Fitting a nanobody to a PadR-like regulator

A tryptophan on a strand offers the broadest aromatic face at this site on a PadR-like transcriptional regulator from Actinomycetes. Around it lie helices bearing tyrosines, a glycine-rich loop and several positively charged side chains. The binder is a 115-residue nanobody. Structures and effects on binding here are a model's estimates, presumably sensible ones, and none has been measured.

Target sequence (possibly one domain of the protein): MADKTTAARQTQWLRGVLDLAVLALLAESGEDYGYTLLQRLGEAGMPDMKAGTLYPLLNRLAADGLVRAEWRAGEGGPGRKFFALTDEGRKVLSEQGPKWTEFAKNAVAVVERGVRA

Starting nanobody: QVQLQESGGGLVQAGGSLRLSCAASGSIDDMDEVTWYRQAPGKQREWVATMLDGGDKGYASSVEGRFTLSRDNAKNTVYLQMNSLKPEDTAVYYCNLELGFKEYWGQGTQVTVSS

Structure prediction before any mutation:
């Protein structure tokens, strides 16, 4: 199977978890700007993602009240838009994270049985 | 290799307007972040404005309300509309592109605002 088909499938897998993954990374760092988040997603083994996907997601999370954002002037560098969790974002992460984890465990079990069948 | 070309600089009287362009060439999918900096003689390079992929824009306080970013996705070009120009806006303006965790710089375009 061509690499393009594998990349397309993995992109679909990522869409199911991306909101929670971004919330989790922000909880871990306290705050971050989008380019660092993009790098951290790549380092975590997620499929390659473009800023054109991540920035609109961050803006949607902000519009939903799950993150807050602020432009800051750089000291000797570029201005950056920083993101951090709101109280509601922390609540969503703490409530939905474990539920997603249980769903993922069940999905893995089903897939592994099918692969071995 | 990505190359950036700034254009649109020149000499203008105070209160006037200029539009700078930053055009990217080469094989790129999109622009992750485009930043305008400026540097006056004898001064440190300073941040002017940044556009994120997706359209968010940030401005330095010294230019907010006077400068406006826009983009033409089909041409891979970002514009900086500069209105109500002041002599202190005189500088070389540089375009910086961040794409794929690499930085690309243009050679700069001179803006001179006479009083």
């Amino acid at each position: 199977m061509a690499d393009k088909t594998t990349a397309a499938r993995q992109t679909q897998w990522l869409r199911g978890v991306l909101d929670l993954a971004v919330l989790a990374l922000l909880a871990e760092s306290g705050e971050d700007y989008g380019y660092t988040l993009l790098q951290r997603l790549g380092e975590a083994g997620m499929p390659d993602m473009k800023a054109g996907t991540l920035y609109p997601l961050l803006n949607r999370l902000a519009a939903d009240g799950l993150v807050r954002a602020e432009w800051r002037a750089g000291e000797g560098g570029p201005g950056r838009k920083f993101f951090a969790l709101t109280d509601e974002g922390r609540k969503v992460l703490s409530e939905q994270g474990p539920k997603w984890t249980e769903f993922a465990k069940n999905a893995v079990a089903v897939v592994e049985r099918g692969v071995r069948a | 290799q990505v190359q950036l070309q700034e254009s649109g600089g020149g000499l203008v009287q105070a209160g006037g307007s200029l539009r700078l362009s930053c055009a990217a060439s080469g094989s790129i999918d999109d622009m992750d972040e485009v930043t305008w900096y400026r540097q006056a003689p004898g001064k440190q390079r300073e941040w002017v404005a940044t556009m994120l992929d997706g359209g968010d824009k940030g401005y330095a306080s010294s230019v907010e309300g006077r400068f406006t970013l826009s983009r033409d996705n089909a041409k891979n070009t970002v514009y900086l509309q500069m209105n109500s120009l002041k002599p202190e806006d005189t500088a070389v303006y540089y375009c910086n592109l961040e794409l794929g965790f690499k930085e690309y710089w243009g050679q700069g375009t001179q803006v001179t605002v006479s009083s």

Numbering runs sequentially along each chain, without an antibody scheme. Mutations always refer to the nanobody, whose variable loops are CDR1, CDR2 and CDR3. Each round modifies the current lead, initially the starting design, and is compared with it.

Round 1. With p.Asp29Ser, p.Asp32Ser, p.Thr50Leu and p.Leu52Phe, predicted binding is sharply reduced. In the lead, CDR1's Asp32 hydrogen-bonds to target Tyr35, Asp29 grazes target Lys50, and CDR2's Thr50 and Leu52 rest against target Trp71. The variant cannot be placed reliably. Serine may be too short to replace the aspartates, or the larger CDR2 residues may crowd the tryptophan.

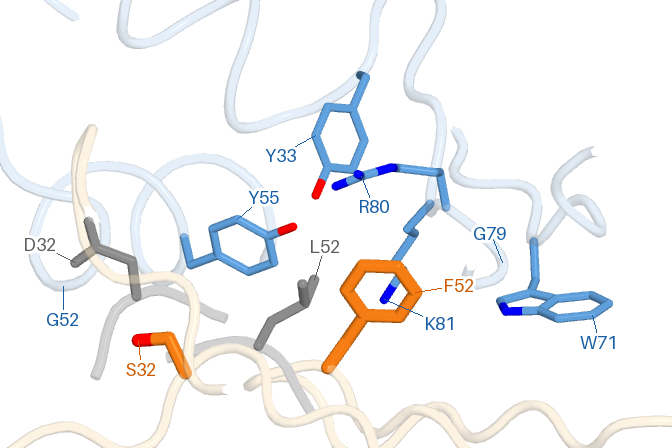
p.Leu52Phe and p.Asp32Ser near target Tyr55, Trp71 and Lys81, with old side chains gray, new ones orange and target residues blue. The close-ups each come from a single predicted structure, whose polar contacts are dashed; only those that persist from model to model count as bonds in the text.

Round 2. The combination p.Leu52Val, p.Gly58Arg and p.Phe101His is predicted to be strongly deleterious. The lead's Leu52 spans target Tyr55, Trp71 and Lys81, while CDR3's Phe101 lies against target Tyr35, Leu38 and Gln39. No dependable complex emerges. Valine's shorter reach and histidine's polarity could weaken both patches, and Arg58 adds bulk where glycine just brushed the tryptophan.

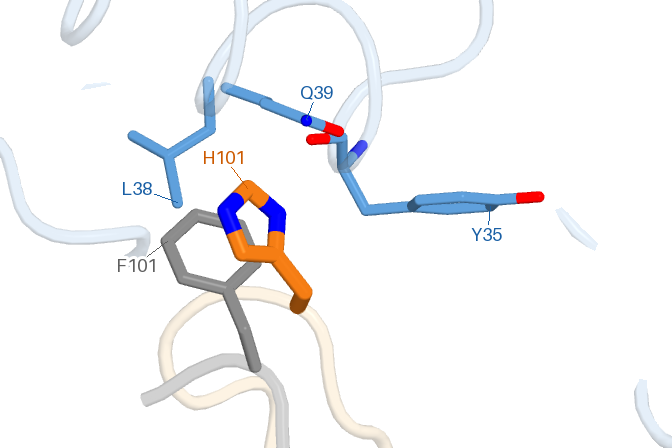
p.Phe101His beside target Tyr35, Leu38 and Gln39.

Round 3. Carrying p.Thr35Ile, p.Thr50Glu and p.Asp56Tyr, the variant is far inferior by the score. Its position on the target is uncertain. In the lead, CDR2's Asp56 forms a salt bridge with target Lys81 and a hydrogen bond with target Asn59, and tyrosine cannot supply that charge. Glu50 puts an acid where threonine met target Trp71, while CDR1's Thr35 only skimmed target Pro78.

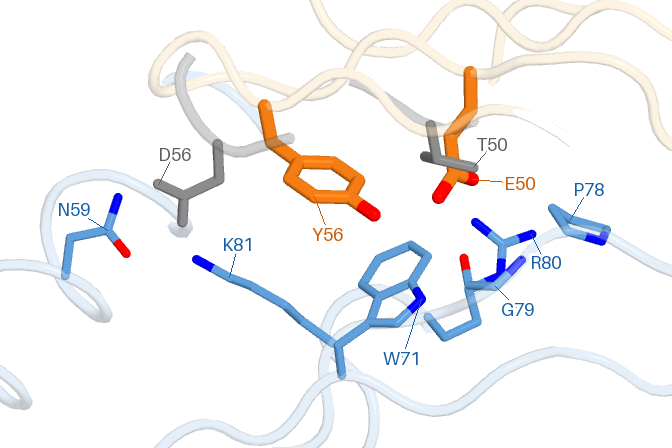
p.Asp56Tyr and p.Thr50Glu near target Asn59, Trp71 and Lys81.

Round 4. Predicted binding is greatly reduced by p.Asp32Glu, p.Asp56Glu and p.Gly100Ile. Both acids keep their charge, but an extra carbon may misalign them with target Tyr35 and Lys81. Isoleucine could also restrict CDR3 where glycine lightly touched that tyrosine. The model finds no convincing arrangement in which to check either idea.

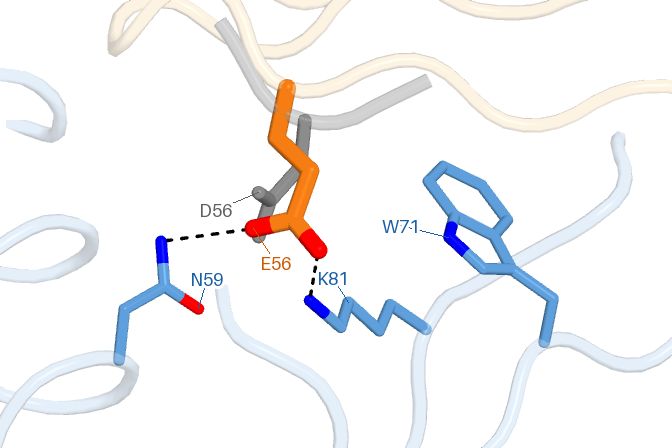
p.Asp56Glu with target Asn59, Trp71 and Lys81.

Round 5. Together, p.Leu52Asn, p.Asp56Leu and p.Gly58Phe are predicted to be highly deleterious. CDR2 gives up a hydrophobic side chain against target Tyr55 and Trp71, loses the acid facing target Lys81, and gains a ring at the tryptophan's edge. Any of these could contribute, and the new contacts are unresolved.

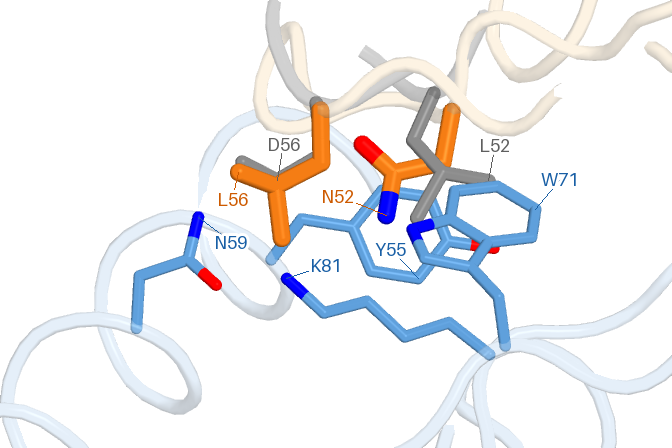
p.Leu52Asn and p.Asp56Leu laid onto the earlier pose, near target Tyr55, Trp71 and Lys81.

Round 6. With p.Asp32Met, p.Asp53Asn and p.Glu98Arg, predicted binding is improved, and this becomes the current lead. Met32 trades a hydrogen bond to target Tyr35 for wider contact across target Gly34, Tyr35, Leu38, Ala51 and Tyr55, a surface that plausibly suits a flexible, nonpolar chain. CDR2's Asn53 lies against target Ala51 and Tyr55, without aspartate's bond to the target Gly52 backbone. CDR3's Arg98 still meets target Tyr35 but forfeits the salt bridge to target Arg80. The nanobody also loses Glu33's bond to target Tyr55 and Tyr37's contact with target Gly77. Better packing may outweigh these losses, though no mutation is tested alone.

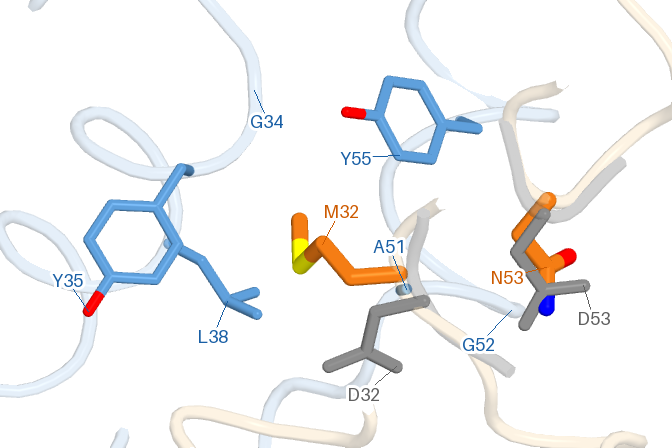
p.Asp32Met and p.Asp53Asn among target Tyr35, Leu38, Ala51 and Tyr55.

Round 7. The set p.Asn53Tyr, p.Gly58Leu, p.Gly100Leu and p.Phe101Leu is much inferior by the score. No trustworthy placement results. Tyrosine may be too large for Asn53's spot against target Ala51 and Tyr55. The leucines replace flexible glycines at the interface rim and the ring that covered target Tyr35, Leu38 and Gln39.

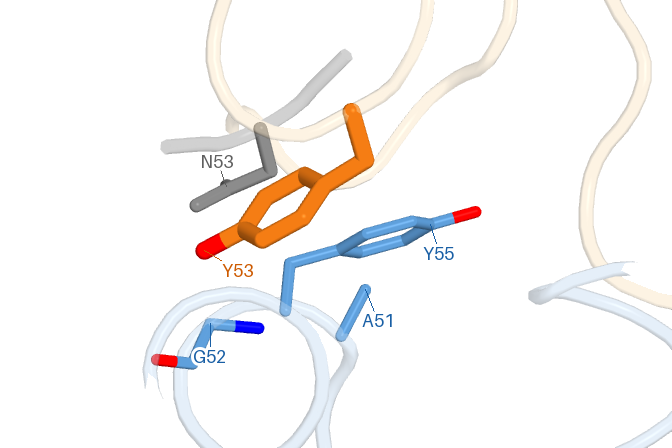
p.Asn53Tyr next to target Ala51, Gly52 and Tyr55.

Round 8. Combining p.Met31Ile, p.Val34Met, p.Lys57Val and p.Gly100Asp is predicted to be beneficial, and all are carried into the new lead. Ile31, like methionine, just grazes target Ala51, while Met34 and Asp100 have no lasting target contact. Val57 only brushes target Trp71, losing the backbone hydrogen bond that lysine made. Elsewhere, the nanobody's Asp30 settles against target Ala51 and its Met32 leaves target Tyr55. These contacts do not readily explain the gain, which may reflect loop shape or a more negative charge facing a basic site.

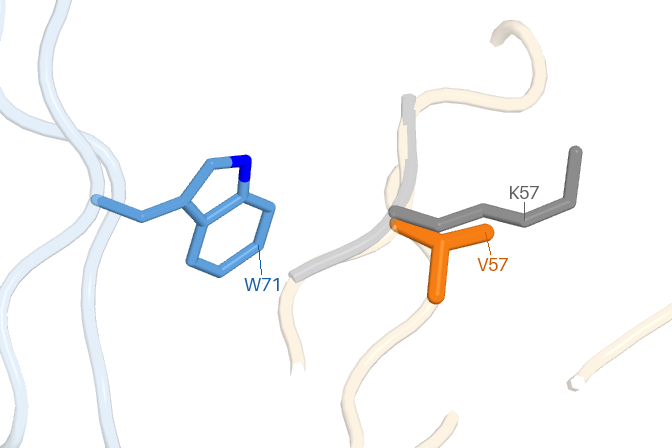
p.Lys57Val beside target Trp71.

Round 9. After p.Asn53Tyr, p.Gly58Thr and p.Phe101Ile, predicted binding is heavily reduced. The variant has no well-defined place on the target. As in round 7, a large ring replaces Asn53 by target Ala51, Gly58 gains a side chain, and the aromatic contact with target Tyr35 goes. Because these changes recur together, their effects cannot be separated.

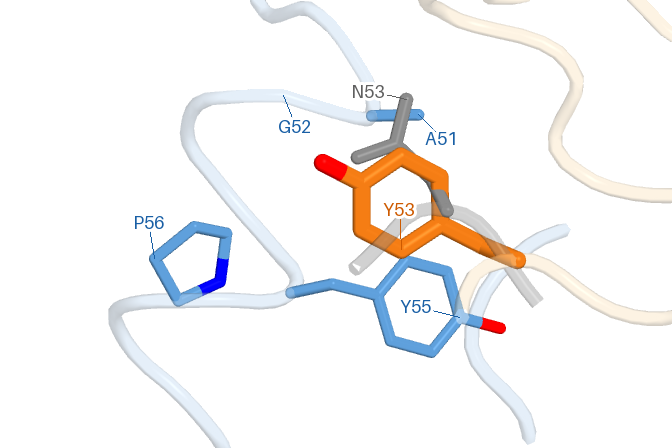
p.Asn53Tyr near target Ala51, Gly52, Tyr55 and Pro56.

Round 10. The mutations p.Asp30Asn, p.Leu52Val, p.Val57Ile and p.Arg98Glu are predicted to be severely deleterious. In the lead, CDR1's Asp30 lies against target Lys50 and hydrogen-bonds to the backbone of target Ala51 and Gly52. Neutral asparagine may hold there less well, and Val52 offers less surface to target Trp71. Restoring an acid at position 98, near target Arg80, does not rescue the set, whose geometry remains uncertain.

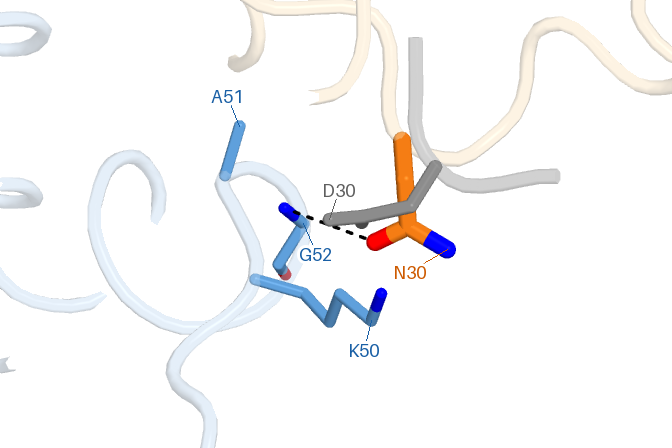
p.Asp30Asn with target Lys50, Ala51 and Gly52.

Round 11. By the score, a design with p.Thr50Met, p.Val57Met and p.Phe101Val is far inferior. Long methionines replace compact residues beside target Trp71, while valine offers much less than Phe101 to the target's Tyr35 helix. Crowding at one patch and underfilling at the other are plausible, but the modelled complex is too doubtful to tell.

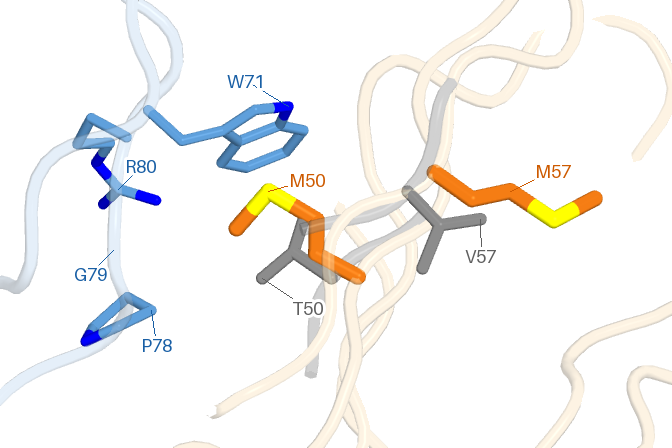
p.Thr50Met and p.Val57Met near target Trp71, Pro78 and Arg80.

Round 12. Predicted binding is steeply reduced with p.Asp30Phe, p.Thr50Ile, p.Val57Thr and p.Gly58Ile. Phenylalanine's side chain cannot hydrogen-bond to the target backbone at Ala51 and Gly52, where Asp30 sat. The other mutations all alter CDR2 where it meets or skirts target Trp71. The model settles on no reliable fit.

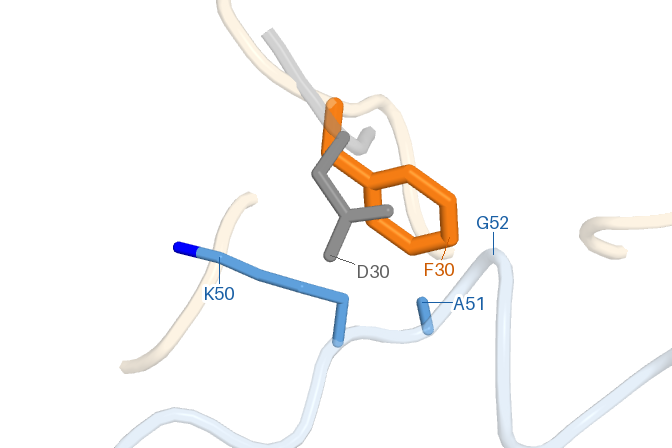
p.Asp30Phe laid onto the earlier pose, by target Lys50, Ala51 and Gly52.

Round 13. Taken together, p.Asp56Ala, p.Arg98Lys and p.Phe101Leu are predicted to be strongly deleterious. Ala56 still touches target Lys81, but the salt bridge is gone. Leu101 keeps target Tyr35 and Gln39 while missing Leu38, and Lys98 behaves much like arginine. The nanobody's Asp30 also loses its backbone bonds to target Ala51 and Gly52. A new salt bridge from its Asp100 to target Lys50 apparently cannot compensate.

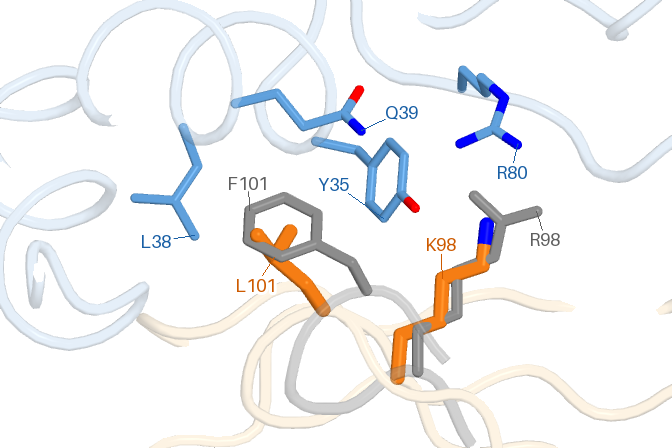
p.Phe101Leu and p.Arg98Lys with target Tyr35, Leu38, Gln39 and Arg80.

Round 14. With p.Asp56Glu, p.Arg98Leu and p.Phe101Ile, predicted binding is markedly reduced. Some contacts look attractive: Glu56 keeps the bridge to target Lys81 and adds a hydrogen bond to target Trp71, Leu98 removes a positive charge near target Arg80, and Met32 spreads onto target Gly34 and Tyr55. However, Ile101 reaches only target Tyr35, and the nanobody's Asp30 pulls away from target Lys50 and Ala51. Those losses may matter more.

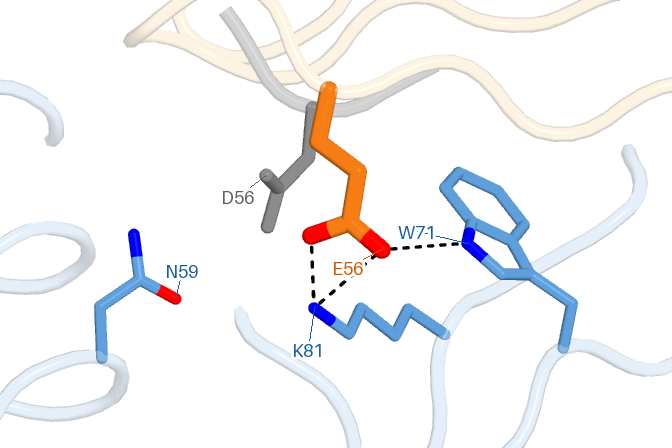
p.Asp56Glu among target Asn59, Trp71 and Lys81.

Round 15. The variant bearing p.Thr50Ala, p.Leu52Val, p.Gly58Thr and p.Phe101Ile is inferior by the score. The nanobody shifts: Ala50, Val52 and Thr58 now face target Pro78 instead of Trp71, with Val52 also reaching target Arg80. Ile101 touches target Leu38 and Gln39 and bonds through its backbone to target Tyr35. The nanobody's Asp30 exchanges its backbone bonds for a salt bridge to target Lys50. Smaller residues at 50 and 52 may no longer hold CDR2 on the tryptophan.

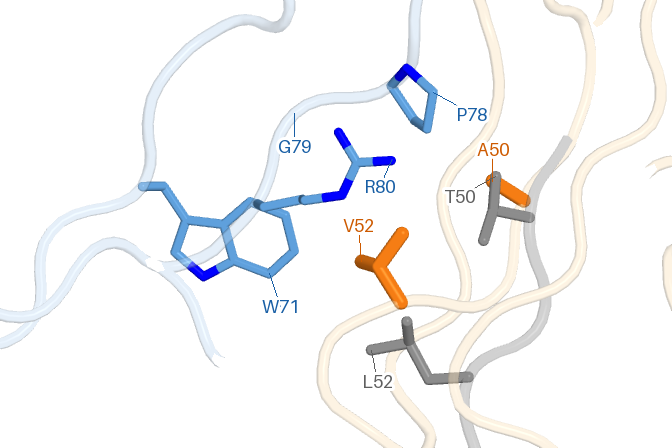
p.Leu52Val and p.Thr50Ala near target Trp71, Pro78 and Arg80, with the old binder laid onto the new pose.

Round 16. A large reduction in predicted binding follows p.Thr50Tyr, p.Asn53Ser, p.Arg98Ala and p.Phe101Val. Both CDR3 residues that lay against target Tyr35 shrink, as does the one meeting target Ala51 and Tyr55, while Tyr50 adds bulk by target Trp71. With the placement unresolved, lost surface and crowding both remain possible causes.

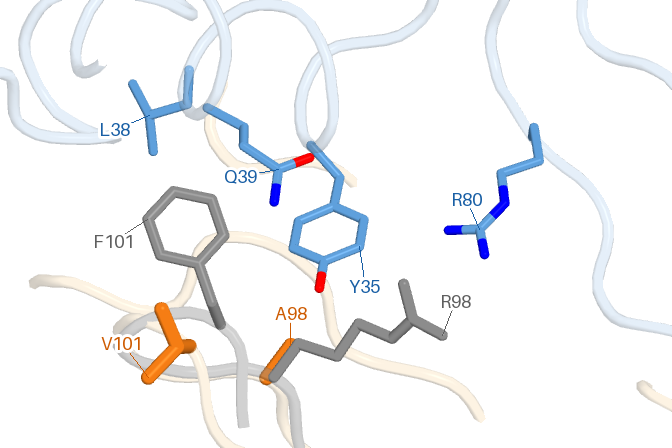
p.Phe101Val and p.Arg98Ala laid onto the earlier pose, near target Tyr35, Leu38 and Arg80.

Round 17. The group p.Asp30Arg, p.Met32Leu, p.Thr50Gly and p.Phe101Tyr is predicted to be very deleterious. Arginine brings a positive charge to where Asp30 met target Lys50, and glycine removes the side chain touching target Trp71. The changes facing target Tyr35 and Leu38 are chemically milder, but no credible complex is available for judging them.

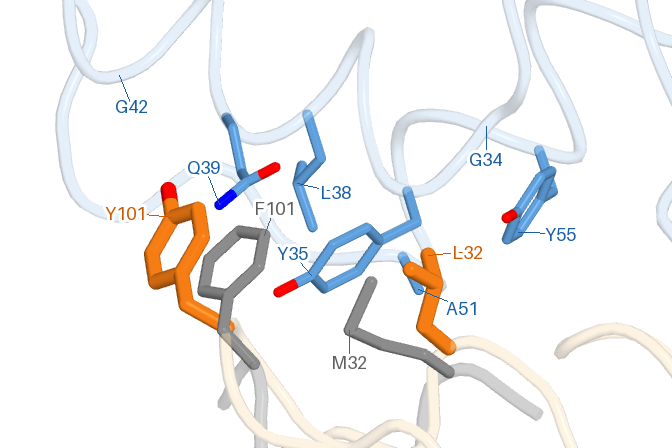
p.Met32Leu and p.Phe101Tyr around target Tyr35, Leu38, Gln39 and Ala51.

Round 18. Introducing p.Ile31Val, p.Thr50Tyr, p.Leu52Phe and p.Arg98Lys gives a design much inferior by the score. The mutations at 31 and 98 are conservative, whereas those at 50 and 52 put rings where threonine and leucine already meet target Trp71. Crowding is a reasonable guess, although the model cannot position this variant with confidence.

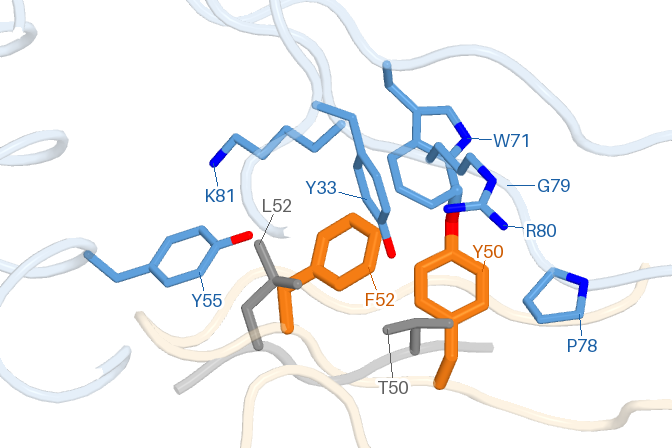
p.Leu52Phe and p.Thr50Tyr near target Tyr55, Trp71 and Lys81.

Round 19. With p.Glu33Trp, p.Leu52Asp, p.Arg98Leu and p.Phe101Tyr, predicted binding is greatly reduced. CDR1's Trp33 lies against target Tyr35 and Pro78 but gives up glutamate's salt bridge to target Arg80. Asp52 stays against target Tyr55 and Trp71 and gains polar bonds to target Asn59 and Lys81, perhaps at the cost of burying a charge. Leu98 loses regular contact, and Tyr101 retains only target Tyr35. Weaker CDR3 packing and the missing bridge may outweigh the additions.

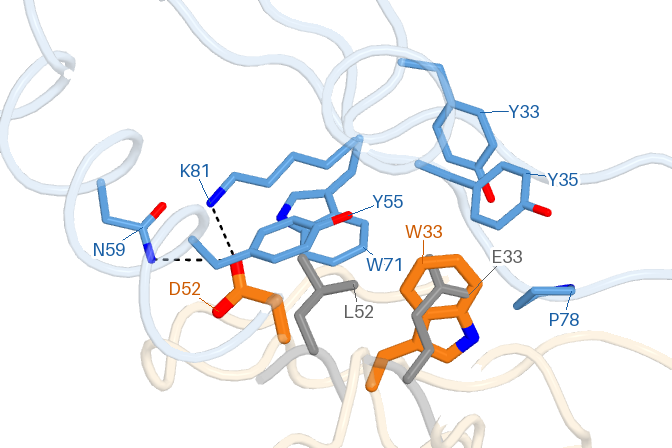
p.Leu52Asp and p.Glu33Trp among target Tyr35, Tyr55, Trp71 and Lys81.

The best design overall comes from round 8 and includes the mutations of round 6. It is far superior to the start by the score, with a moderately confident predicted interface.

Final nanobody: QVQLQESGGGLVQAGGSLRLSCAASGSIDDIMEMTWYRQAPGKQREWVATMLNGGDVGYASSVEGRFTLSRDNAKNTVYLQMNSLKPEDTAVYYCNLRLDFKEYWGQGTQVTVSS

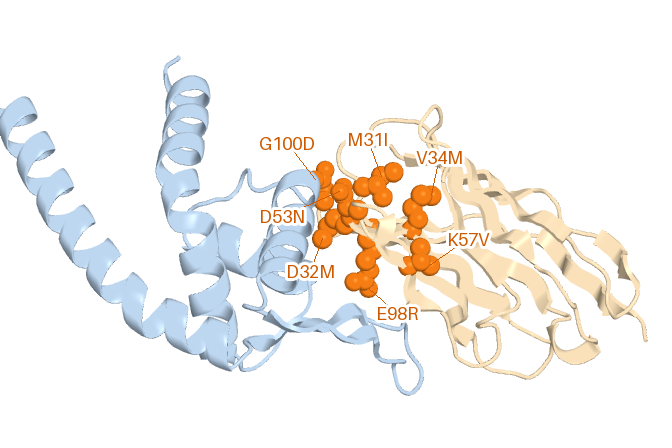
The final complex, with the target pale blue, the nanobody pale orange and side chains that differ from the start as orange spheres.

So what does this target want? Mutations always came in groups, so each preference is an inference. The predictions favor hydrophobic cover on two patches. On the helical one, the nanobody's Met32 and Phe101 lie against target Tyr35 and Leu38, with Arg98 also touching the tyrosine and a modest Asn53 by target Ala51 and Tyr55. At target Trp71, they favor a compact Thr50, a mid-sized Leu52 and a bare Gly58, while framework Trp47 and Tyr37 meet the target's Pro78 loop.

Around those patches, the predictions favor acids on the nanobody: Asp30 at the backbone of target Ala51 and Gly52, Glu33 facing target Arg80, and Asp56 facing target Lys81. They disfavor combinations that replace Phe101, resize the residues around the tryptophan or dislodge Asp30. Extra salt bridges and hydrogen bonds did not rescue variants that gave up these features.